Scientist: An isoleucine beside a glutamate marks a helical site on our target, an AraC-type DNA-binding domain-containing protein from Vibrionales.

The target sequence is: MNYAIEFHDANYPFLNVAARKKALKHSLLSVVEGLALIKLGKHEYAIEPGQHFWIPQGCLSALTFLPNTRVTRCAFSVRLTDVFPQQAGYVEPSALLSALIEKLVTTKARSEHQLNLLAVVRHEVLTLKPALTRSALTDSINQWTPGCESRVSIELCLVLTMREARKMKLSGKKQSEIVAKLFDNNLGEYEQLCFLVFGEAL

The starting minibinder is: MSEKERIGREIGEELYEQLARLFSKYIAIGDYLWLYFLVPHLIRQFTRRLRRKGFSDDEIAYIVTRSLARGFAEGLRRIRRR

How do they meet?

Colleague: The structures and binding effects here are all predictions, not measurements. That target isoleucine, I154, lies against L22 from binder helix 1 and L38, H41, L42 and Q45 from helix 2. Target E155 meets binder R21, K25 and Y26, while binder L33, W34 and F37 cover target L196.

Scientist: True or false: R21T/W34F costs some binding.

Colleague: True, predicted binding falls sharply. Binder R21 formed a salt bridge with target E155, and W34 touched target P67, L196 and V197. The variant has no reliable docked structure, so its contacts cannot explain the loss.

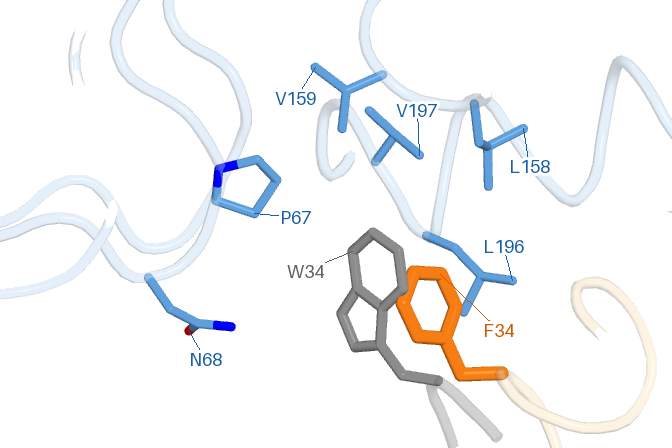
W34F is shown near target P67, L196 and V197, with the old side chain gray, the new one orange and target residues blue. The close-ups each come from a single predicted structure, whose polar contacts are dashed; the text goes by what most predictions agree on, which may be fewer bonds.

Scientist: Is binding increased, decreased or unchanged by E13R/R21E?

Colleague: Decreased, in the model. Binder position 13 makes no lasting contact either way. R21E removes the bridge to target E155 and may repel that acid.

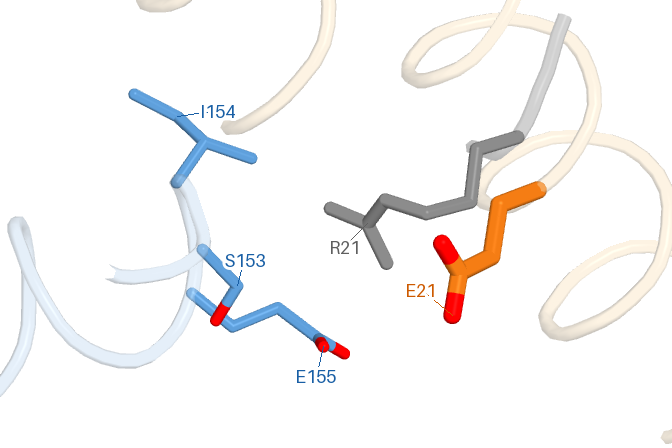
R21E is shown near target I154 and E155.

Scientist: Rate R21K/L22M for affinity: positive, negative or null?

Colleague: Negative, as predicted affinity drops. Methionine still touches target I154, but lysine misses E155, suggesting that charge alone cannot replace arginine's reach and shape.

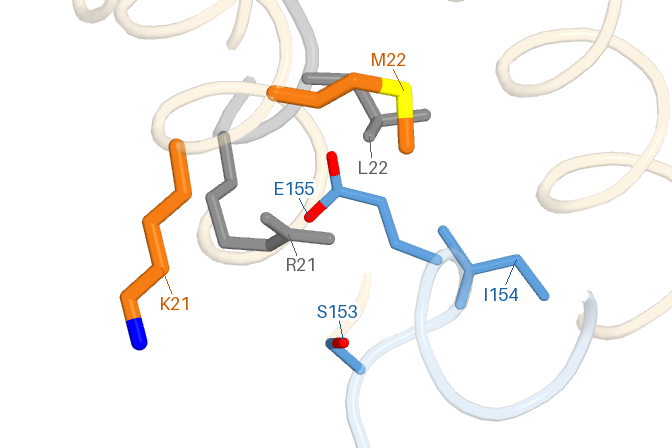
R21K/L22M is shown near target I154 and E155.

Scientist: True or false: P40R/R48K costs binding.

Colleague: False; the predicted gain is large. In binder helix 2, R40 bridges to target E189, where proline had no stable partner, while position 48 loses a faint touch on D184. Binder R44 gains a bridge to D184 as K25 loses its own to E155. The new charge pairs, or removing a helical proline, may explain the gain. This becomes the working design.

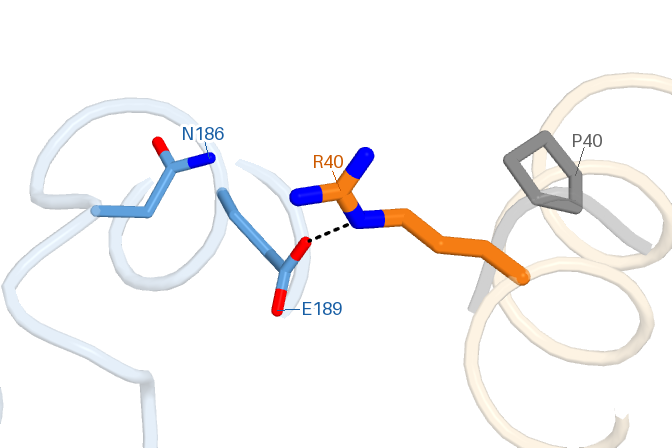
P40R is shown near target N186 and E189.

Scientist: How would you classify F37I/R49I?

Colleague: Predicted binding is greatly decreased. Isoleucine at binder 37 keeps target L193 and L196 but loses the ring's contacts with E189 and Q192. Binder position 49 also gives up its bridge to target E149.

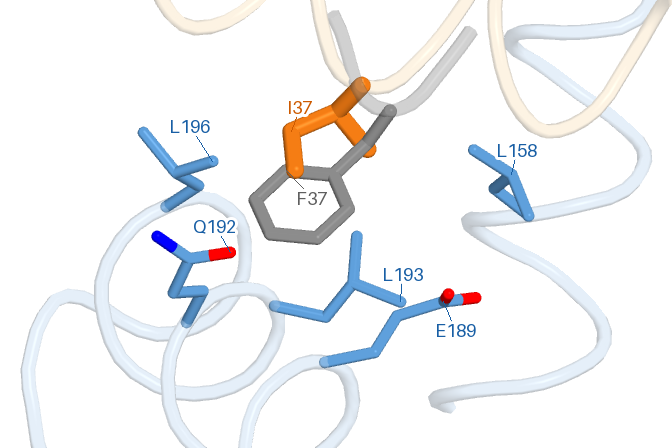
F37I is shown near target E189, Q192, L193 and L196.

Scientist: How does W34Y/L38A/Q45Y rate?

Colleague: Strongly negative for computed affinity, with no dependable placement. Binder W34 and L38 covered target I154, L158 and V197 between them, whereas Q45 only grazed the site. Losing hydrophobic cover is a plausible cause.

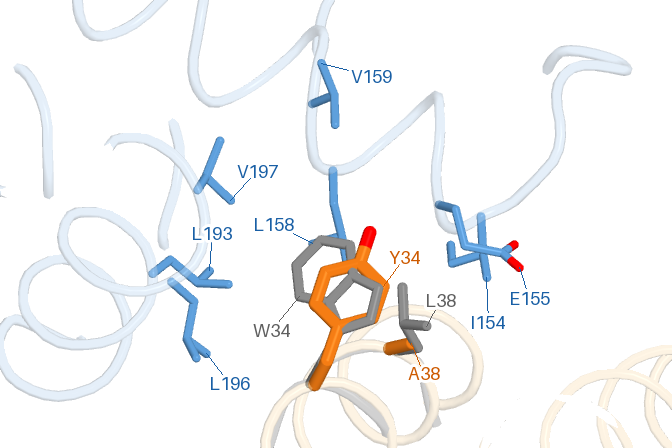
W34Y/L38A is shown near target I154, L158 and V197.

Scientist: True or false: L42R/R49I costs binding.

Colleague: True, the predicted loss is large. Binder R42 still touches target I154, but brings a charge beside that hydrocarbon, and binder L22 loses contact with it. I49 merely brushes target E149, unable to form a salt bridge.

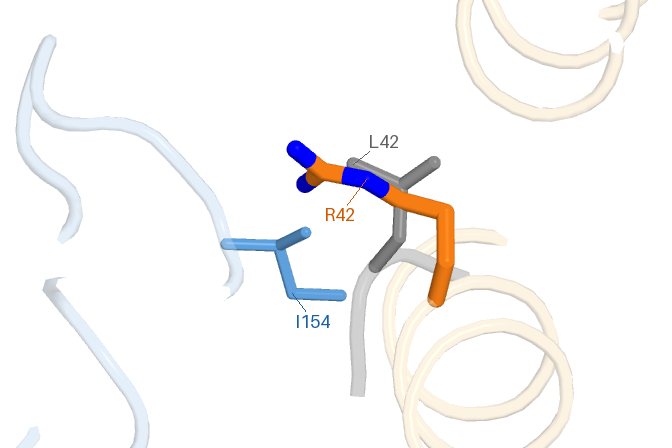
L42R is shown beside target I154.

Scientist: Classify Y26N/L33T/L38Y.

Colleague: Modelled binding is much decreased. The shorter binder N26 loses tyrosine's hydrogen bond to target E155, and Y38 loses I154. T33 still meets target L196, though with a smaller, more polar side chain. Any of these could contribute.

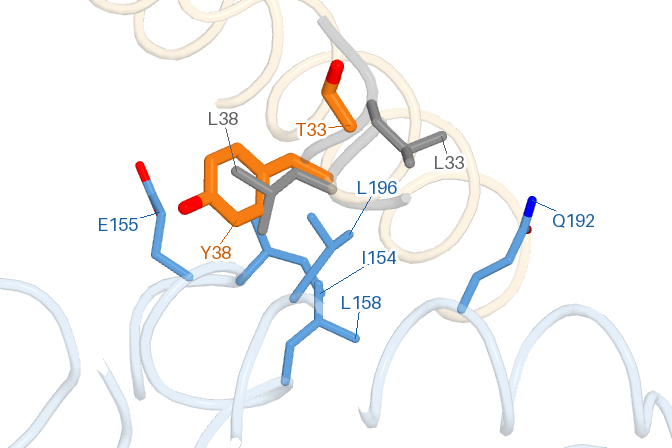
L33T/L38Y is shown near target I154, L158 and L196.

Scientist: Your rating for L22Q/L33Y/F37M?

Colleague: Strongly negative, the model says. These binder positions supplied nonpolar contacts to target I154, L193 and L196. Added polarity and a lost ring may hurt, but the variant's placement is too uncertain to tell.

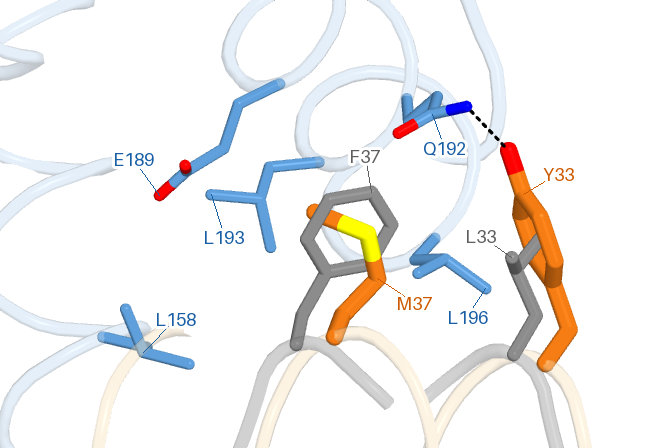
L33Y/F37M is shown near target Q192, L193 and L196.

Scientist: True or false: Q18R/L42A costs binding.

Colleague: False; it gains predicted binding. Binder Q18 had no regular partner, but R18 lies against target I154 and hydrogen-bonds to the backbone of loop residues S150 and V152. Binder A42 still touches I154, perhaps leaving room for the arginine, and H41 gains target C157 and T161. Both mutations join the working design.

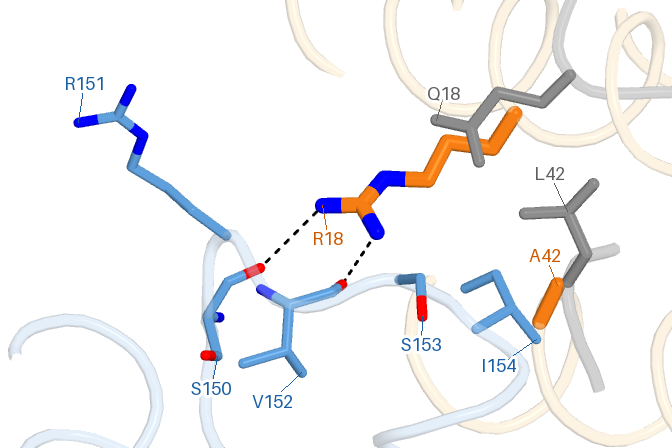
Q18R/L42A is shown near target S150, V152 and I154.

Scientist: Does K48R/R49Y leave binding increased, decreased or unchanged?

Colleague: About unchanged, by prediction. Binder R48 turns faint contacts into a bridge to target D184 and a hydrogen bond to K181's backbone. Y49 trades the bridge to target E149 for a hydrogen bond. The effects may cancel, and the working design stays put.

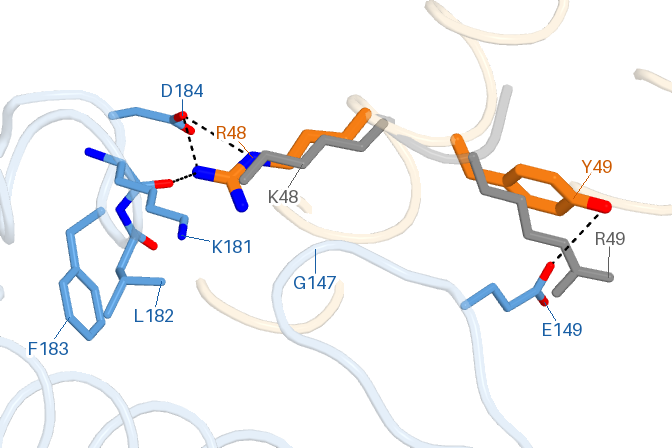
K48R/R49Y is shown near target E149, K181 and D184.

Scientist: Rate R18M/R49H.

Colleague: Very negative for expected affinity. Methionine keeps target I154, but its side chain cannot donate hydrogen bonds to the loop. Histidine hydrogen-bonds to target E149 without the salt bridge. Both changes plausibly loosen the hold on that loop.

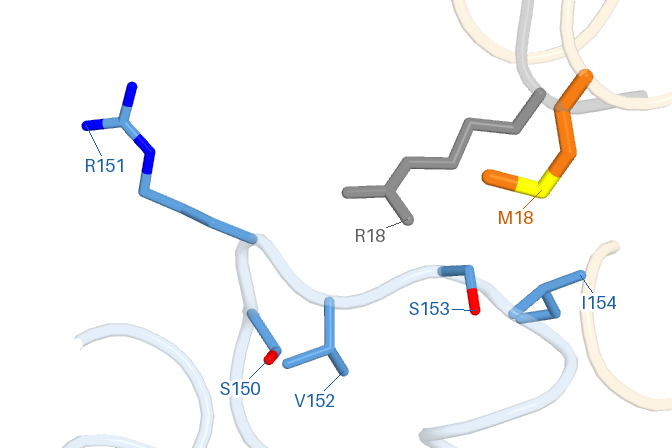
R18M is shown near target S150, V152 and I154.

Scientist: True or false: R21A/L38A/A42L costs binding.

Colleague: True, much predicted binding is lost. Binder A21 drops the bridge to target E155, and A38 hardly reaches I154 or L158. L42 still touches I154, but binder R18 loses both I154 and S150, possibly through crowding.

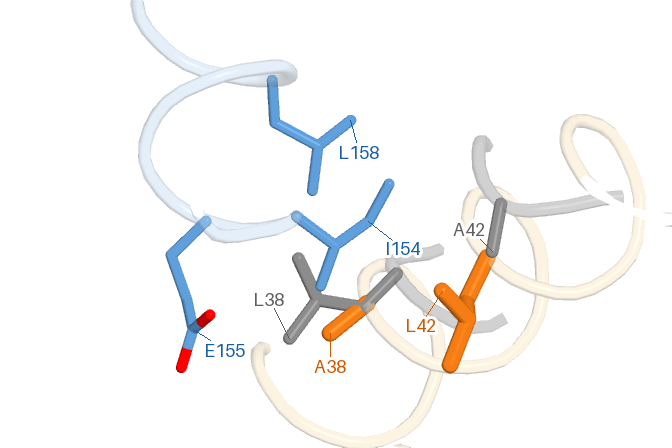
L38A/A42L is shown near target I154, E155 and L158.

Scientist: Which way does R21A/L33F move binding?

Colleague: Steeply down, in the prediction. Binder F33 touches target L196 as leucine did, while A21 loses E155. The missing bridge is the visible suspect, though the bulkier ring may also fit poorly.

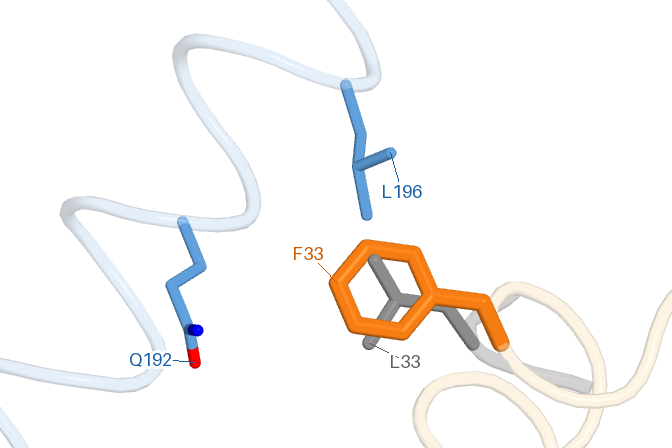
L33F is shown near target Q192 and L196.

Scientist: Is R21K/R44K/Q45S positive, negative or null?

Colleague: Strongly negative for modelled affinity. Binder K21 loses target E155, K44 keeps E189 but loses F183 and D184, and S45 loses C157. Arginine's broad charged tip at 44 seems better able to serve both acids.

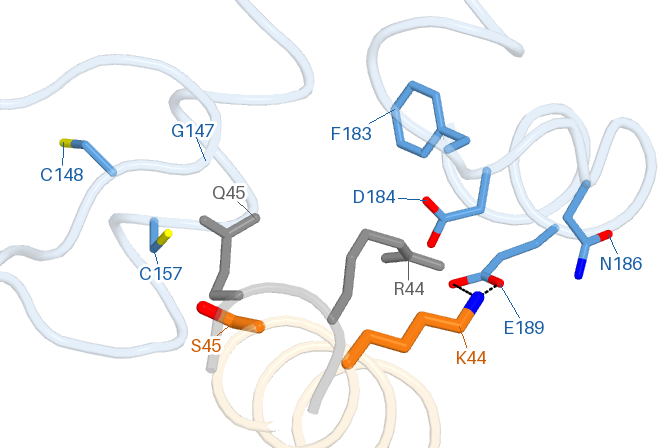
R44K/Q45S is shown near target C157, F183, D184 and E189.

Scientist: True or false: L22Y/F37V/R49K costs binding.

Colleague: True, computed binding drops heavily, and the binder shifts. Its Y22 only skims target I154, V37 keeps just L196, and K49 loses E149. Binder R18's backbone bonds and R21's bridge also disappear, perhaps because of the shift.

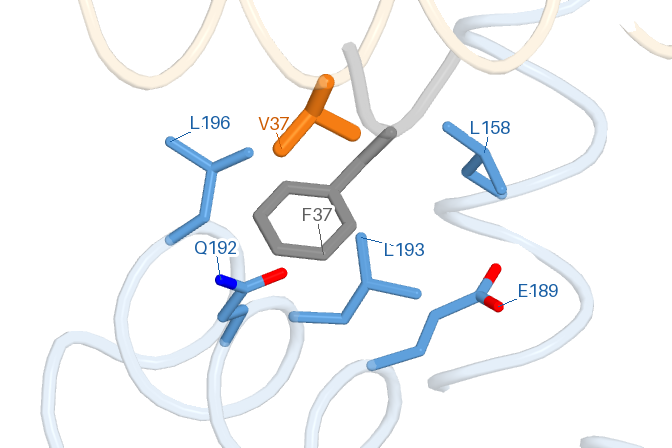
F37V is shown near target E189, Q192, L193 and L196.

Scientist: Classify F37Y/Q45L/K48R.

Colleague: Predicted binding is increased. Binder Y37 preserves the ring's contacts, and L45 extends from target C157 to G147 and E149. R48 again engages target K181 and D184, now with binder R49 intact. Binder R18 gains a backbone bond to E149, while R52 loses one to G147. No mutation can take sole credit, and all enter the working design.

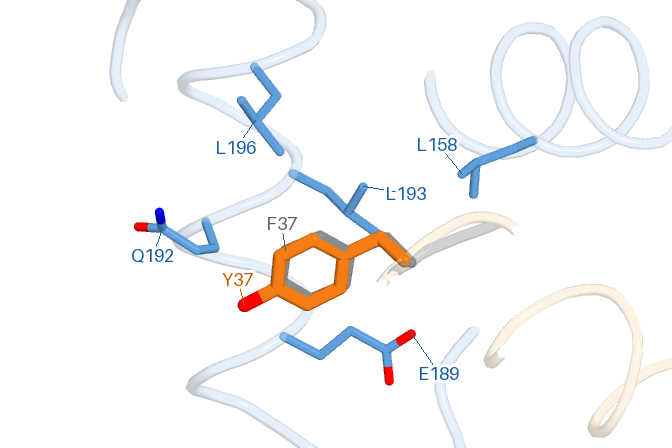
F37Y is shown near target E189, Q192, L193 and L196.

Scientist: Which design is best overall?

Colleague: That one, carrying Q18R/F37Y/P40R/L42A/Q45L, with position 48 back to arginine. It is predicted to bind far better than the start, through a confidently modelled interface.

Its sequence is: MSEKERIGREIGEELYERLARLFSKYIAIGDYLWLYYLVRHAIRLFTRRLRRKGFSDDEIAYIVTRSLARGFAEGLRRIRRR

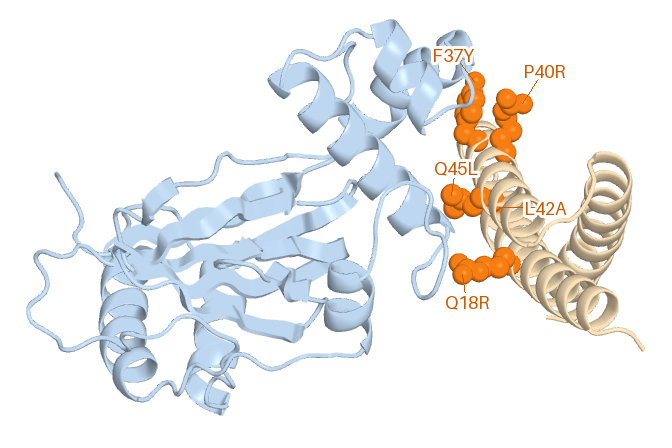
The final complex shows the target in pale blue and the binder in pale orange, with side chains differing from the start as orange spheres.

Scientist: What does this target want from a binder?

Colleague: The predictions favor a hydrophobic center ringed by arginines, although grouped mutations make each position's preference an inference. Binder L22, L38 and a small A42 surround target I154. Binder L33, W34 and an aromatic ring at 37 cover target L158, L193, L196 and V197, while H41 and L45 meet C157.

Around the rim, they favor binder arginines at 18 for the target's loop backbone, at 40, 44 and 48 for E189 and D184, and at 49 for E149. Target E155 takes a hydrogen bond from binder Y26 and a positive partner. Binder K25 supplies that charge in the final model, yet every variant replacing R21 fares worse.

The predictions argue against shrinking binder 34 or 38, removing the ring at 37, placing charge at 42, or giving up the rim's salt bridges, which even lysine can fail to preserve.